Target, Peptidase A2 domain-containing protein: MTIKIPIEITEEKRCVVNTLIASPFIPKGLPIQFTIDTGSPTTMISEYEAKNTLSIDISKLKRNPKSIGGFGEGTTGAYTLPNICLCLVKEDGGLFQQTFDQILIIEKSKRLDKKKGGKIRKYMIPNVIGVDFFLLSGLKMFIDFKNKIAYFEK

Starting binder, a nanobody numbered sequentially: QVQLQESGGGLVQAGGSLRVSCAASGRISDNIYFAWFRQAPGKEREFLAAMFWTGVTFYGDSVRGRFTISRDYAKNSVDLQLDGLRPEDTAVYYCAAREIEISRPGDRTFDYWGQGTQVTVSS

Co-folded model of the target and the binder:
């Protein structure tokens, strides 16, 4: 029997999955959406989501000494969120759980784009499921953009 | 231990509505995941809807927009509202539950099942 977990293809042509995330800092679990990005080696969540959606007290987390680039202009710092579990709902209604010893919380870019005559654009770093998720879970991904069908399978 | 008991099944005409309920009793974990299924004779069990302990819901494709899962805190139940019923919805409706242990990865089955409630939709 194969595991099959639906992936949503958004109107913006992003592959996303809705999960419940739990950790010692989120003991009852809360919903969070991830963008799947196989160009990222690591799974991470934005500081905005961590603070505002998950209500995590960032000040209690260990800061990662390495800067993370690629999420906007300038250098991006990170925090370590330990011992997390993602719960994904399978097509058959069952649950697939994936644990991580840690994931990153990526600080918002310190630099904001400003345009003449326009509003300040907010850069929203997405929550990202990276390659580490695939290596840990053993899940494969199928994507058919033309027919708007995507899923994890195993 | 959690015990699940379905109720609210019965006979209804096509186009009608029905509400089935899943009463949960016993020691209920804060991290419990509820789901509704149905099974017609000679068919595979079909996933309908699920609810995380946080209130977040998920629906199977075949019933999206017609069925609504909800929690009734006064009755300590997880309910499934069945709207726009068709003869093809005739089945035994089951609820199931699973306690989530966040430290354990993998694919696991449901820990608890109800005995089911019959829903019959006539033309």
């Amino acid at each position: 029997m194969t595991i099959k977990i639906p992936i949503e293809i958004t109107e913006e042509k992003r592959c996303v999955v809705n999960t419940l995330i739990a950790s010692p800092f989120i003991p009852k679990g809360l919903p969070i959406q991830f963008t799947i990005d196989t160009g990222s080696p690591t799974t991470m969540i934005s500081e905005y989501e961590a603070k505002n959606t998950l209500s995590i007290d960032i000040s209690k987390l260990k800061r990662n000494p390495k800067s993370i680039g690629g999420f906007g202009e300038g250098t991006t710092g990170a925090y370590t969120l330990p011992n997390i579990c993602l719960c994904l709902v399978k097509e058959d209604g069952g649950l697939f759980q994936q644990t991580f010893d840690q994931i990153l919380i990526i600080e918002k870019s310190k630099r904001l784009d400003k345009k003449k005559g326009g509003k300040i654009r907010k850069y929203m770093i997405p929550n990202v499921i990276g390659v580490d998720f695939f290596l840990l879970s053993g899940l494969k991904m199928f994507i058919d953009f033309k027919n708007k069908i995507a899923y994890f399978e195993k | 231990q959690v015990q699940l008991q379905e109720s609210g099944g019965g006979l209804v005409q096509a186009g009608g509505s029905l509400r089935v309920s899943c009463a949960a009793s016993g020691r209920i974990s804060d991290n419990i995941y509820f789901a509704w299924f149905r099974q017609a004779p000679g068919k595979e069990r079909e996933f309908l809807a699920a609810m995380f302990w946080t209130g977040v819901t998920f629906y199977g494709d075949s019933v999206r927009g017609r069925f609504t899962i909800s929690r009734d805190y006064a009755k300590n139940s997880v309910d499934l509202q069945l709207d726009g019923l068709r003869p093809e919805d005739t089945a035994v409706y089951y609820c199931a539950a699973r306690e989530i242990e966040i430290s354990r990865p993998g694919d696991r089955t449901f820990d608890y099942w109800g005995q089911g409630t019959q829903v019959t939709v006539s033309s």

All structures and binding outcomes here are computed rather than measured.

## Step 1

Does R104E/P105E make the starting binder, our first reference, a weaker or stronger partner?

Result: Stronger, by prediction. Pro105 rests against target Thr99, whereas glutamate can hydrogen-bond to both target Gln98 and Thr99, a plausible source of the gain. Position 104 keeps its backbone bond to target Gln97. Binder Arg108 also engages target Leu95 and Gln97 as binder Arg98 loses its hydrogen bonds to them. Both mutations enter the reference.

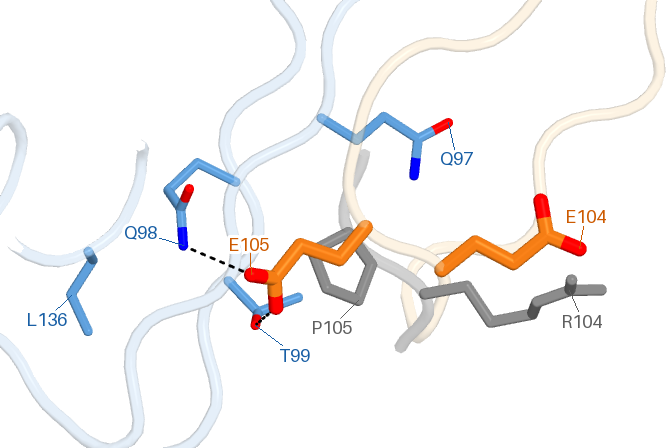
R104E/P105E near target Gln97, Gln98 and Thr99, with old side chains gray, new ones orange and target residues blue. The close-ups each come from a single predicted structure, whose polar contacts are dashed; the text counts only contacts that most of the models share.

## Step 2

Would Y33Q/I100F hold the target more firmly?

Result: No, the predicted hold is far weaker. Gln33 keeps tyrosine's hydrogen bond to the target Gly93 backbone but loses the ring's packing against target Val89 and Leu95. Phe100 leaves target Leu95 for Ala22, Cys85, Cys87 and Gln97, which apparently does not compensate.

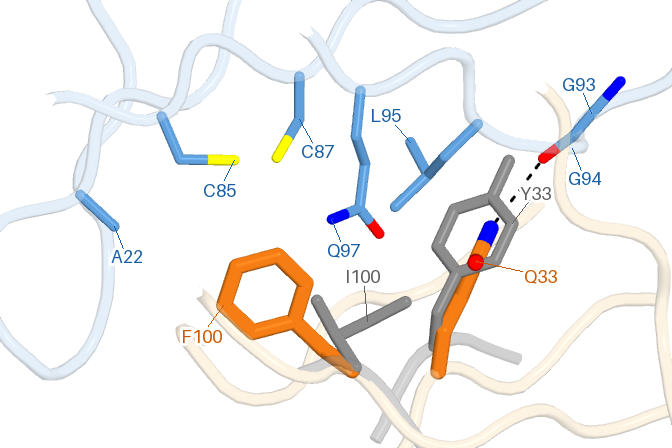
Y33Q/I100F near target Cys87, Gly93 and Leu95.

## Step 3

Is Y33F/S103D enhancing, neutral or detrimental for affinity?

Result: Detrimental, as modelled. Phe33 preserves the ring's packing but lacks the hydroxyl that bonds to target Gly93. Position 103 only grazes target Thr99 either way, so the missing bond is the likelier cause, though the added charge may matter.

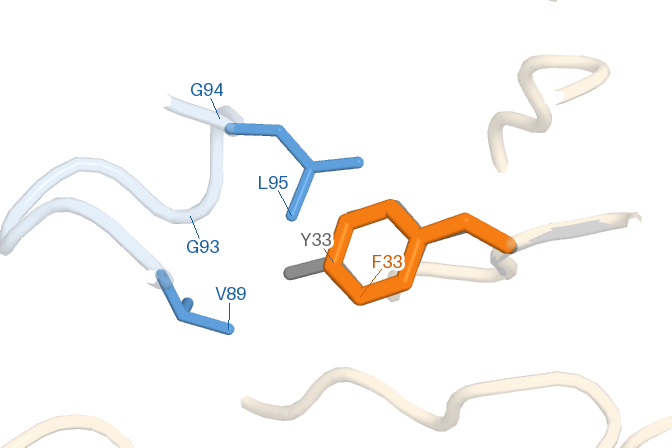
Y33F near target Val89, Gly93 and Leu95.

## Step 4

Is the F52L/E105L variant a weaker or stronger partner?

Result: Much weaker, by prediction. Phe52 covers a hydrophobic target patch of Leu20, Cys87, Val89 and Leu95, of which the smaller leucine reaches only Leu20. Nonpolar Leu105 forfeits the hydrogen bonds to target Gln98 and Thr99. Either loss could be responsible.

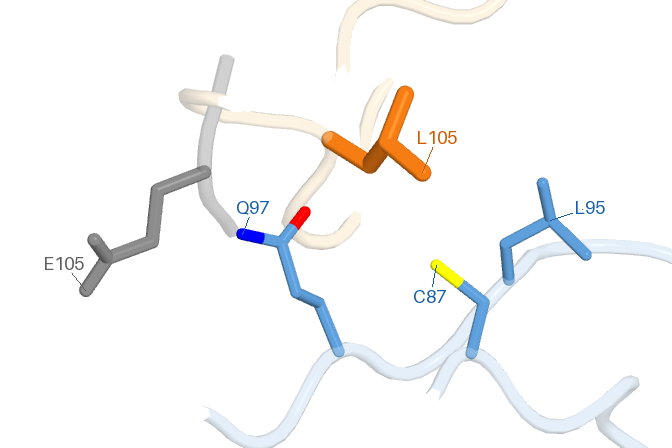
E105L near target Gln97, with the old binder laid onto the new pose.

## Step 5

With I102F/E104R, would the binder grip more firmly?

Result: No, the expected grip is about the same, and the reference stands. Phe102 keeps isoleucine's contact with target Ala22 and adds target Leu20, Gly29 and Cys85, without evident benefit. Position 104 bonds to target Gln97 through its backbone, which may explain why either charge is tolerated.

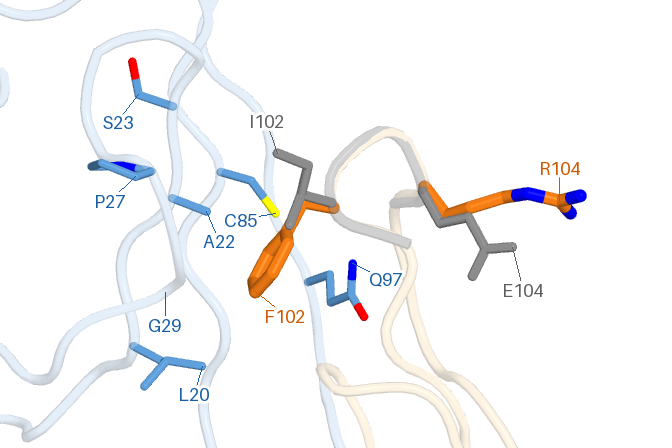
I102F/E104R near target Leu20, Ala22, Cys85 and Gln97.

## Step 6

How does Y33V/E101H affect affinity: enhancing, neutral or detrimental?

Result: Strongly detrimental, as computed. Short Val33 loses the bond to target Gly93 and most of tyrosine's packing, while binder Phe110 comes off target Gly93 and Gly94. His101 retains the backbone bond to target Gln97, so suspicion falls mainly on position 33.

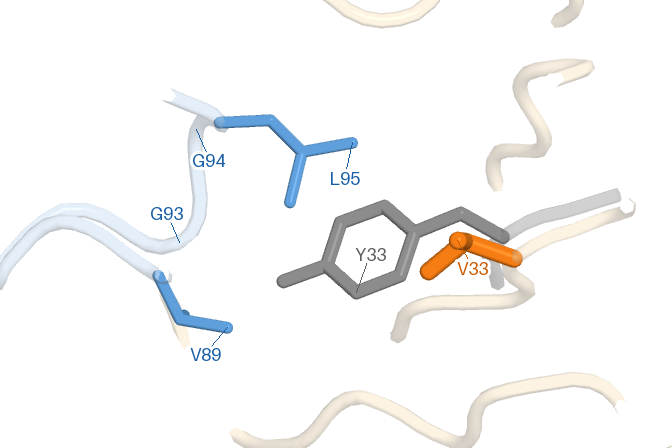
Y33V near target Val89, Gly93 and Leu95.

## Step 7

Does G106V/F110Y give a weaker or stronger partner?

Result: A far weaker one is predicted. In the reference, Gly106 pairs backbone to backbone with target Gln97, and Phe110 lies against target Gly93 and Gly94. Branched valine might crowd that pairing, but the variant cannot be placed reliably, so its contacts are unknown.

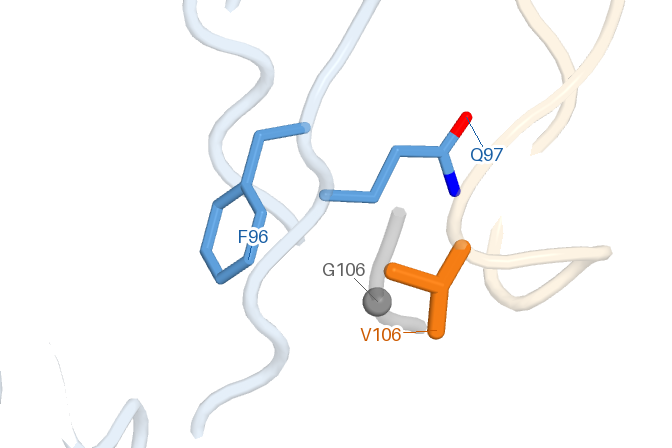
G106V near target Phe96 and Gln97.

## Step 8

Would F58V/I102V tighten the binder's hold?

Result: No, the modelled hold is much as before, and neither mutation is kept. Val58 still meets target Val89, and Val102 still meets target Ala22. Smaller hydrophobic side chains seem sufficient for both contacts.

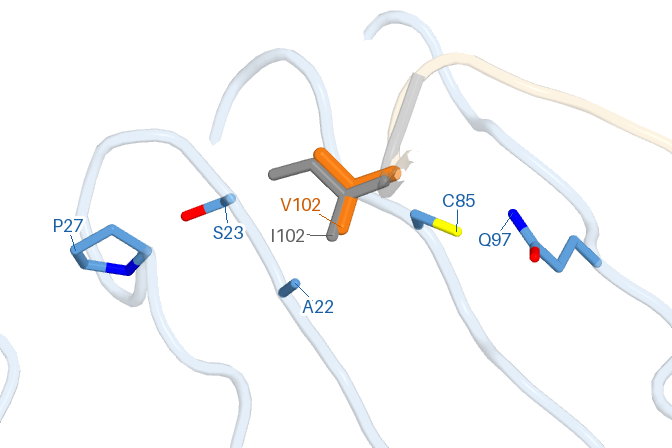
I102V near target Ala22 and Cys85.

## Step 9

Is the effect of I100L/G106R enhancing, neutral or detrimental?

Result: Strongly detrimental to predicted affinity. Position 100 shifts from target Leu95 to Cys87 and Gln97. Arg106 keeps the backbone pairing and reaches target Phe96, Leu136 and Ser137, but brings positive charge near target Lys154. Binder Glu104 and Glu105 lose bonds to target Gln97 and Thr99 respectively, suggesting a disturbed loop.

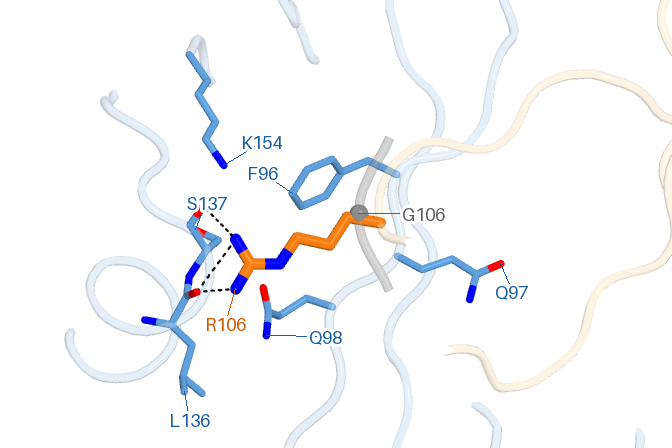
G106R near target Phe96, Leu136, Ser137 and Lys154.

## Step 10

Is F58Y/R108Y a weaker or stronger partner for the target?

Result: Stronger, as computed, and it becomes the reference. Tyr58 keeps the contact with target Val89. Tyr108, like arginine, pairs with the target Leu95 backbone and lies against target Leu95 and Gln97. Binder Val56 gains contact with target Leu20, but such similar contacts leave the improvement largely unexplained.

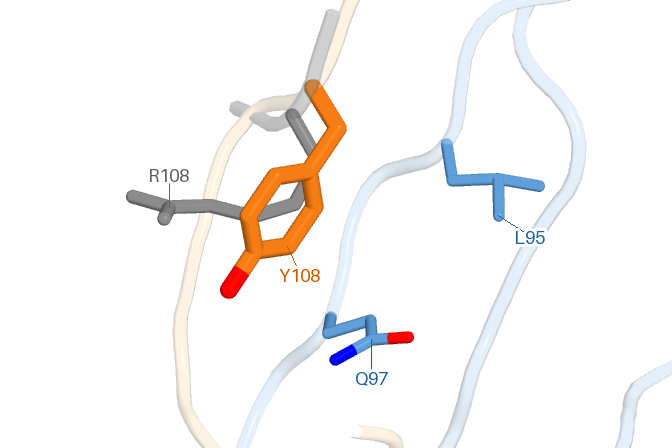
R108Y near target Leu95 and Gln97.

## Step 11

Would a binder carrying Y33T/S103L hold on more firmly?

Result: No, far less firmly, by prediction. Leu103 finds new packing against target Ala22 and Ser23, but Thr33 makes no lasting contact. Losing tyrosine's bond to target Gly93 and its packing against target Leu95 probably outweighs that addition.

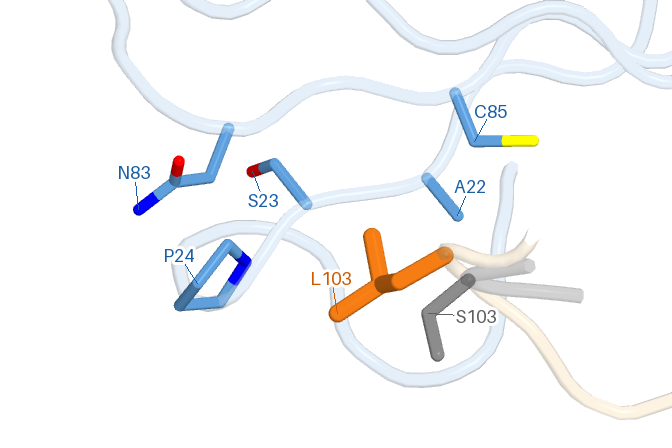
S103L near target Ala22 and Ser23.

## Step 12

How should Y108T/F110L be classed: enhancing, neutral or detrimental?

Result: Neutral for modelled affinity, so the reference stays. Thr108 keeps the backbone pairing with target Leu95 and trades packing against it for another hydrogen bond. Leu110 only brushes target Gly93, where phenylalanine packs. Elsewhere, binder Asp30 and Asn31 gain contact with target Lys28 while binder Trp53 loses its bond there, so gains and losses may cancel.

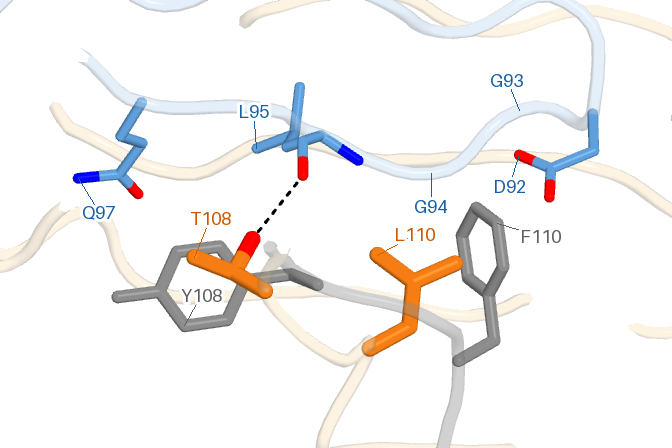
Y108T/F110L near target Gly93, Leu95 and Gln97.

## Step 13

Does I100V/F110L make the binder a weaker or stronger partner?

Result: Stronger, by prediction, and both mutations join the reference. The smaller side chains loosen their contacts, Val100 with target Leu95 and Leu110 with target Gly93, so the contacts do not explain the gain. F110L also appears in the neutral step 12, but neither mutation is tested alone.

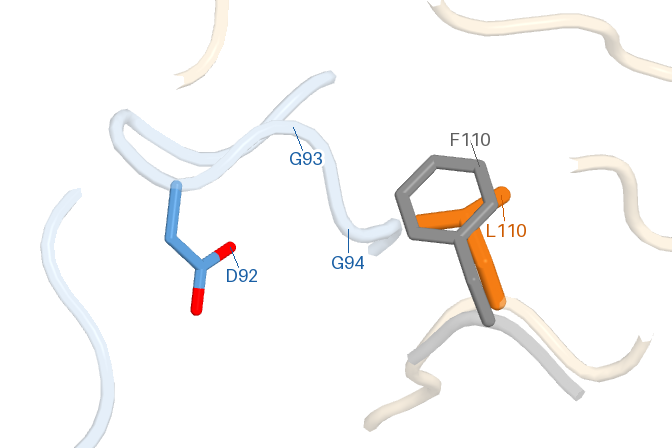
F110L near target Asp92, Gly93 and Gly94.

## Step 14

Would W53H/Y108R give a firmer grip?

Result: No, a much looser one is expected, and no dependable bound structure emerges. In the reference, Trp53 touches target Leu20 and bonds to the target Lys28 backbone, while Tyr108 lies against target Gln97. Earlier designs accommodate Arg108, which tentatively points to the loss of tryptophan's large ring.

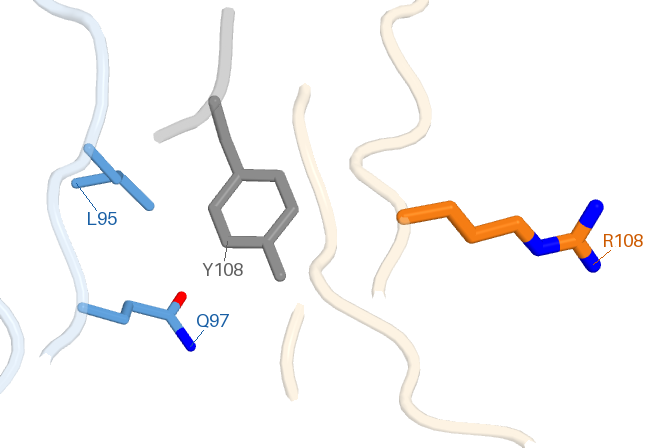
Y108R near target Leu95 and Gln97, with the variant laid onto the earlier design's pose.

## Step 15

Is E101H/D107W enhancing, neutral or detrimental?

Result: Strongly detrimental, as computed, with the variant's placement uncertain. Asp107 sits against target Ile3 and forms a salt bridge with target Lys90, which bulky, uncharged tryptophan cannot reproduce. Glu101 bonds to target Gln97 through its backbone, yet both variants containing His101 fare badly, so it may share the blame.

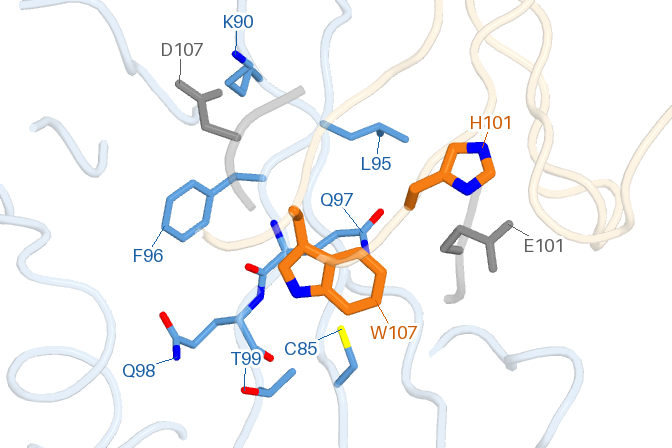
E101H/D107W near target Lys90 and Gln97, with the variant laid onto the earlier design's pose.

## Step 16

With D30E/T54V, would the target be held more firmly?

Result: No, about as firmly, by prediction, and the reference is unchanged. Glu30 preserves aspartate's charge and its salt bridge with target Lys28. Val54 settles against that lysine, which threonine only skims, with no apparent net benefit.

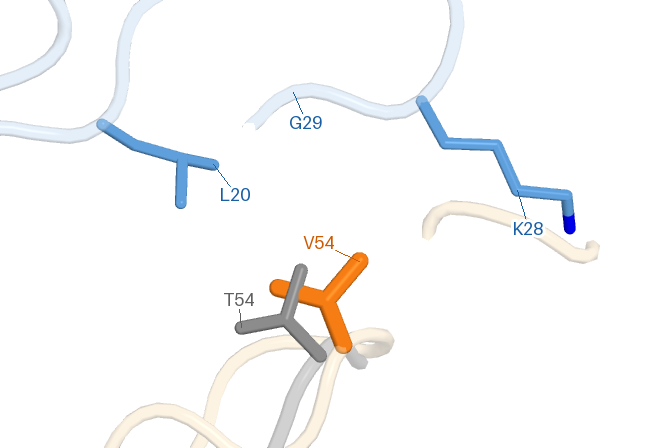
T54V near target Leu20, Lys28 and Gly29.

## Step 17

Which describes D30Y/G106N: enhancing, neutral or detrimental?

Result: Strongly detrimental to predicted affinity. Tyr30 gives up the salt bridge with target Lys28. Asn106 keeps the backbone pairing and adds contacts along target Phe96 to Gln98, but binder Glu104 and Glu105 lose bonds to target Gln97 and Gln98 respectively. A side chain at 106 again seems to unsettle its neighbours.

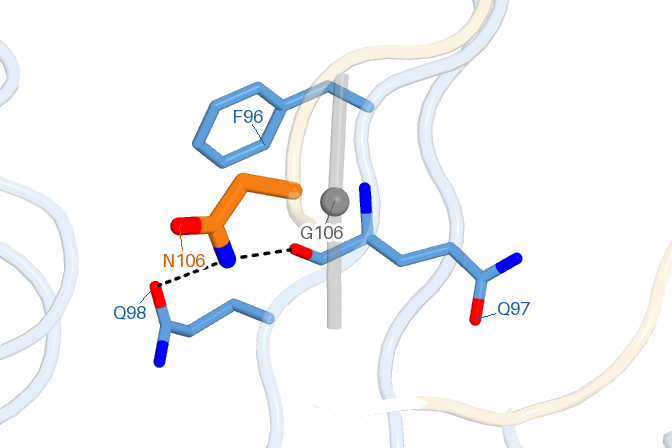
G106N near target Phe96, Gln97 and Gln98.

## What the target wants

The best design carries F58Y/I100V/R104E/P105E/R108Y/F110L and is predicted to bind far better than the start.

Its sequence: QVQLQESGGGLVQAGGSLRVSCAASGRISDNIYFAWFRQAPGKEREFLAAMFWTGVTYYGDSVRGRFTISRDYAKNSVDLQLDGLRPEDTAVYYCAAREVEISEEGDYTLDYWGQGTQVTVSS

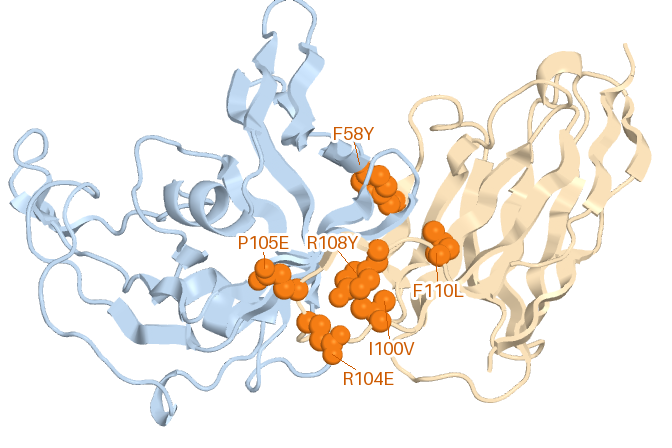
The final complex, with the target pale blue, the binder pale orange and side chains that differ from the start as orange spheres.

The predictions favor a CDR3 loop whose backbone, at positions 101, 104, 106 and 108, bonds to the target strand bearing Leu95 and Gln97. They favor glycine at binder position 106, a hydrogen-bonding glutamate at 105, and acidic residues at 107 and 30, facing target Lys90 and Lys28. Over the target's hydrophobic patch around Leu20, Val89 and Leu95, they prefer binder aromatics: Phe52, Trp53 and Tyr33, which supplies both a ring and a hydroxyl.

Tyrosines at binder positions 58 and 108 are favored together, as are Val100 and Leu110, while 102 and 104 tolerate some variety. Because mutations come in pairs, each individual preference remains an inference. The predictions argue against replacing binder Tyr33 or Gly106, shrinking the aromatics at 52 and 53, or trading the acidic contacts for hydrophobic bulk.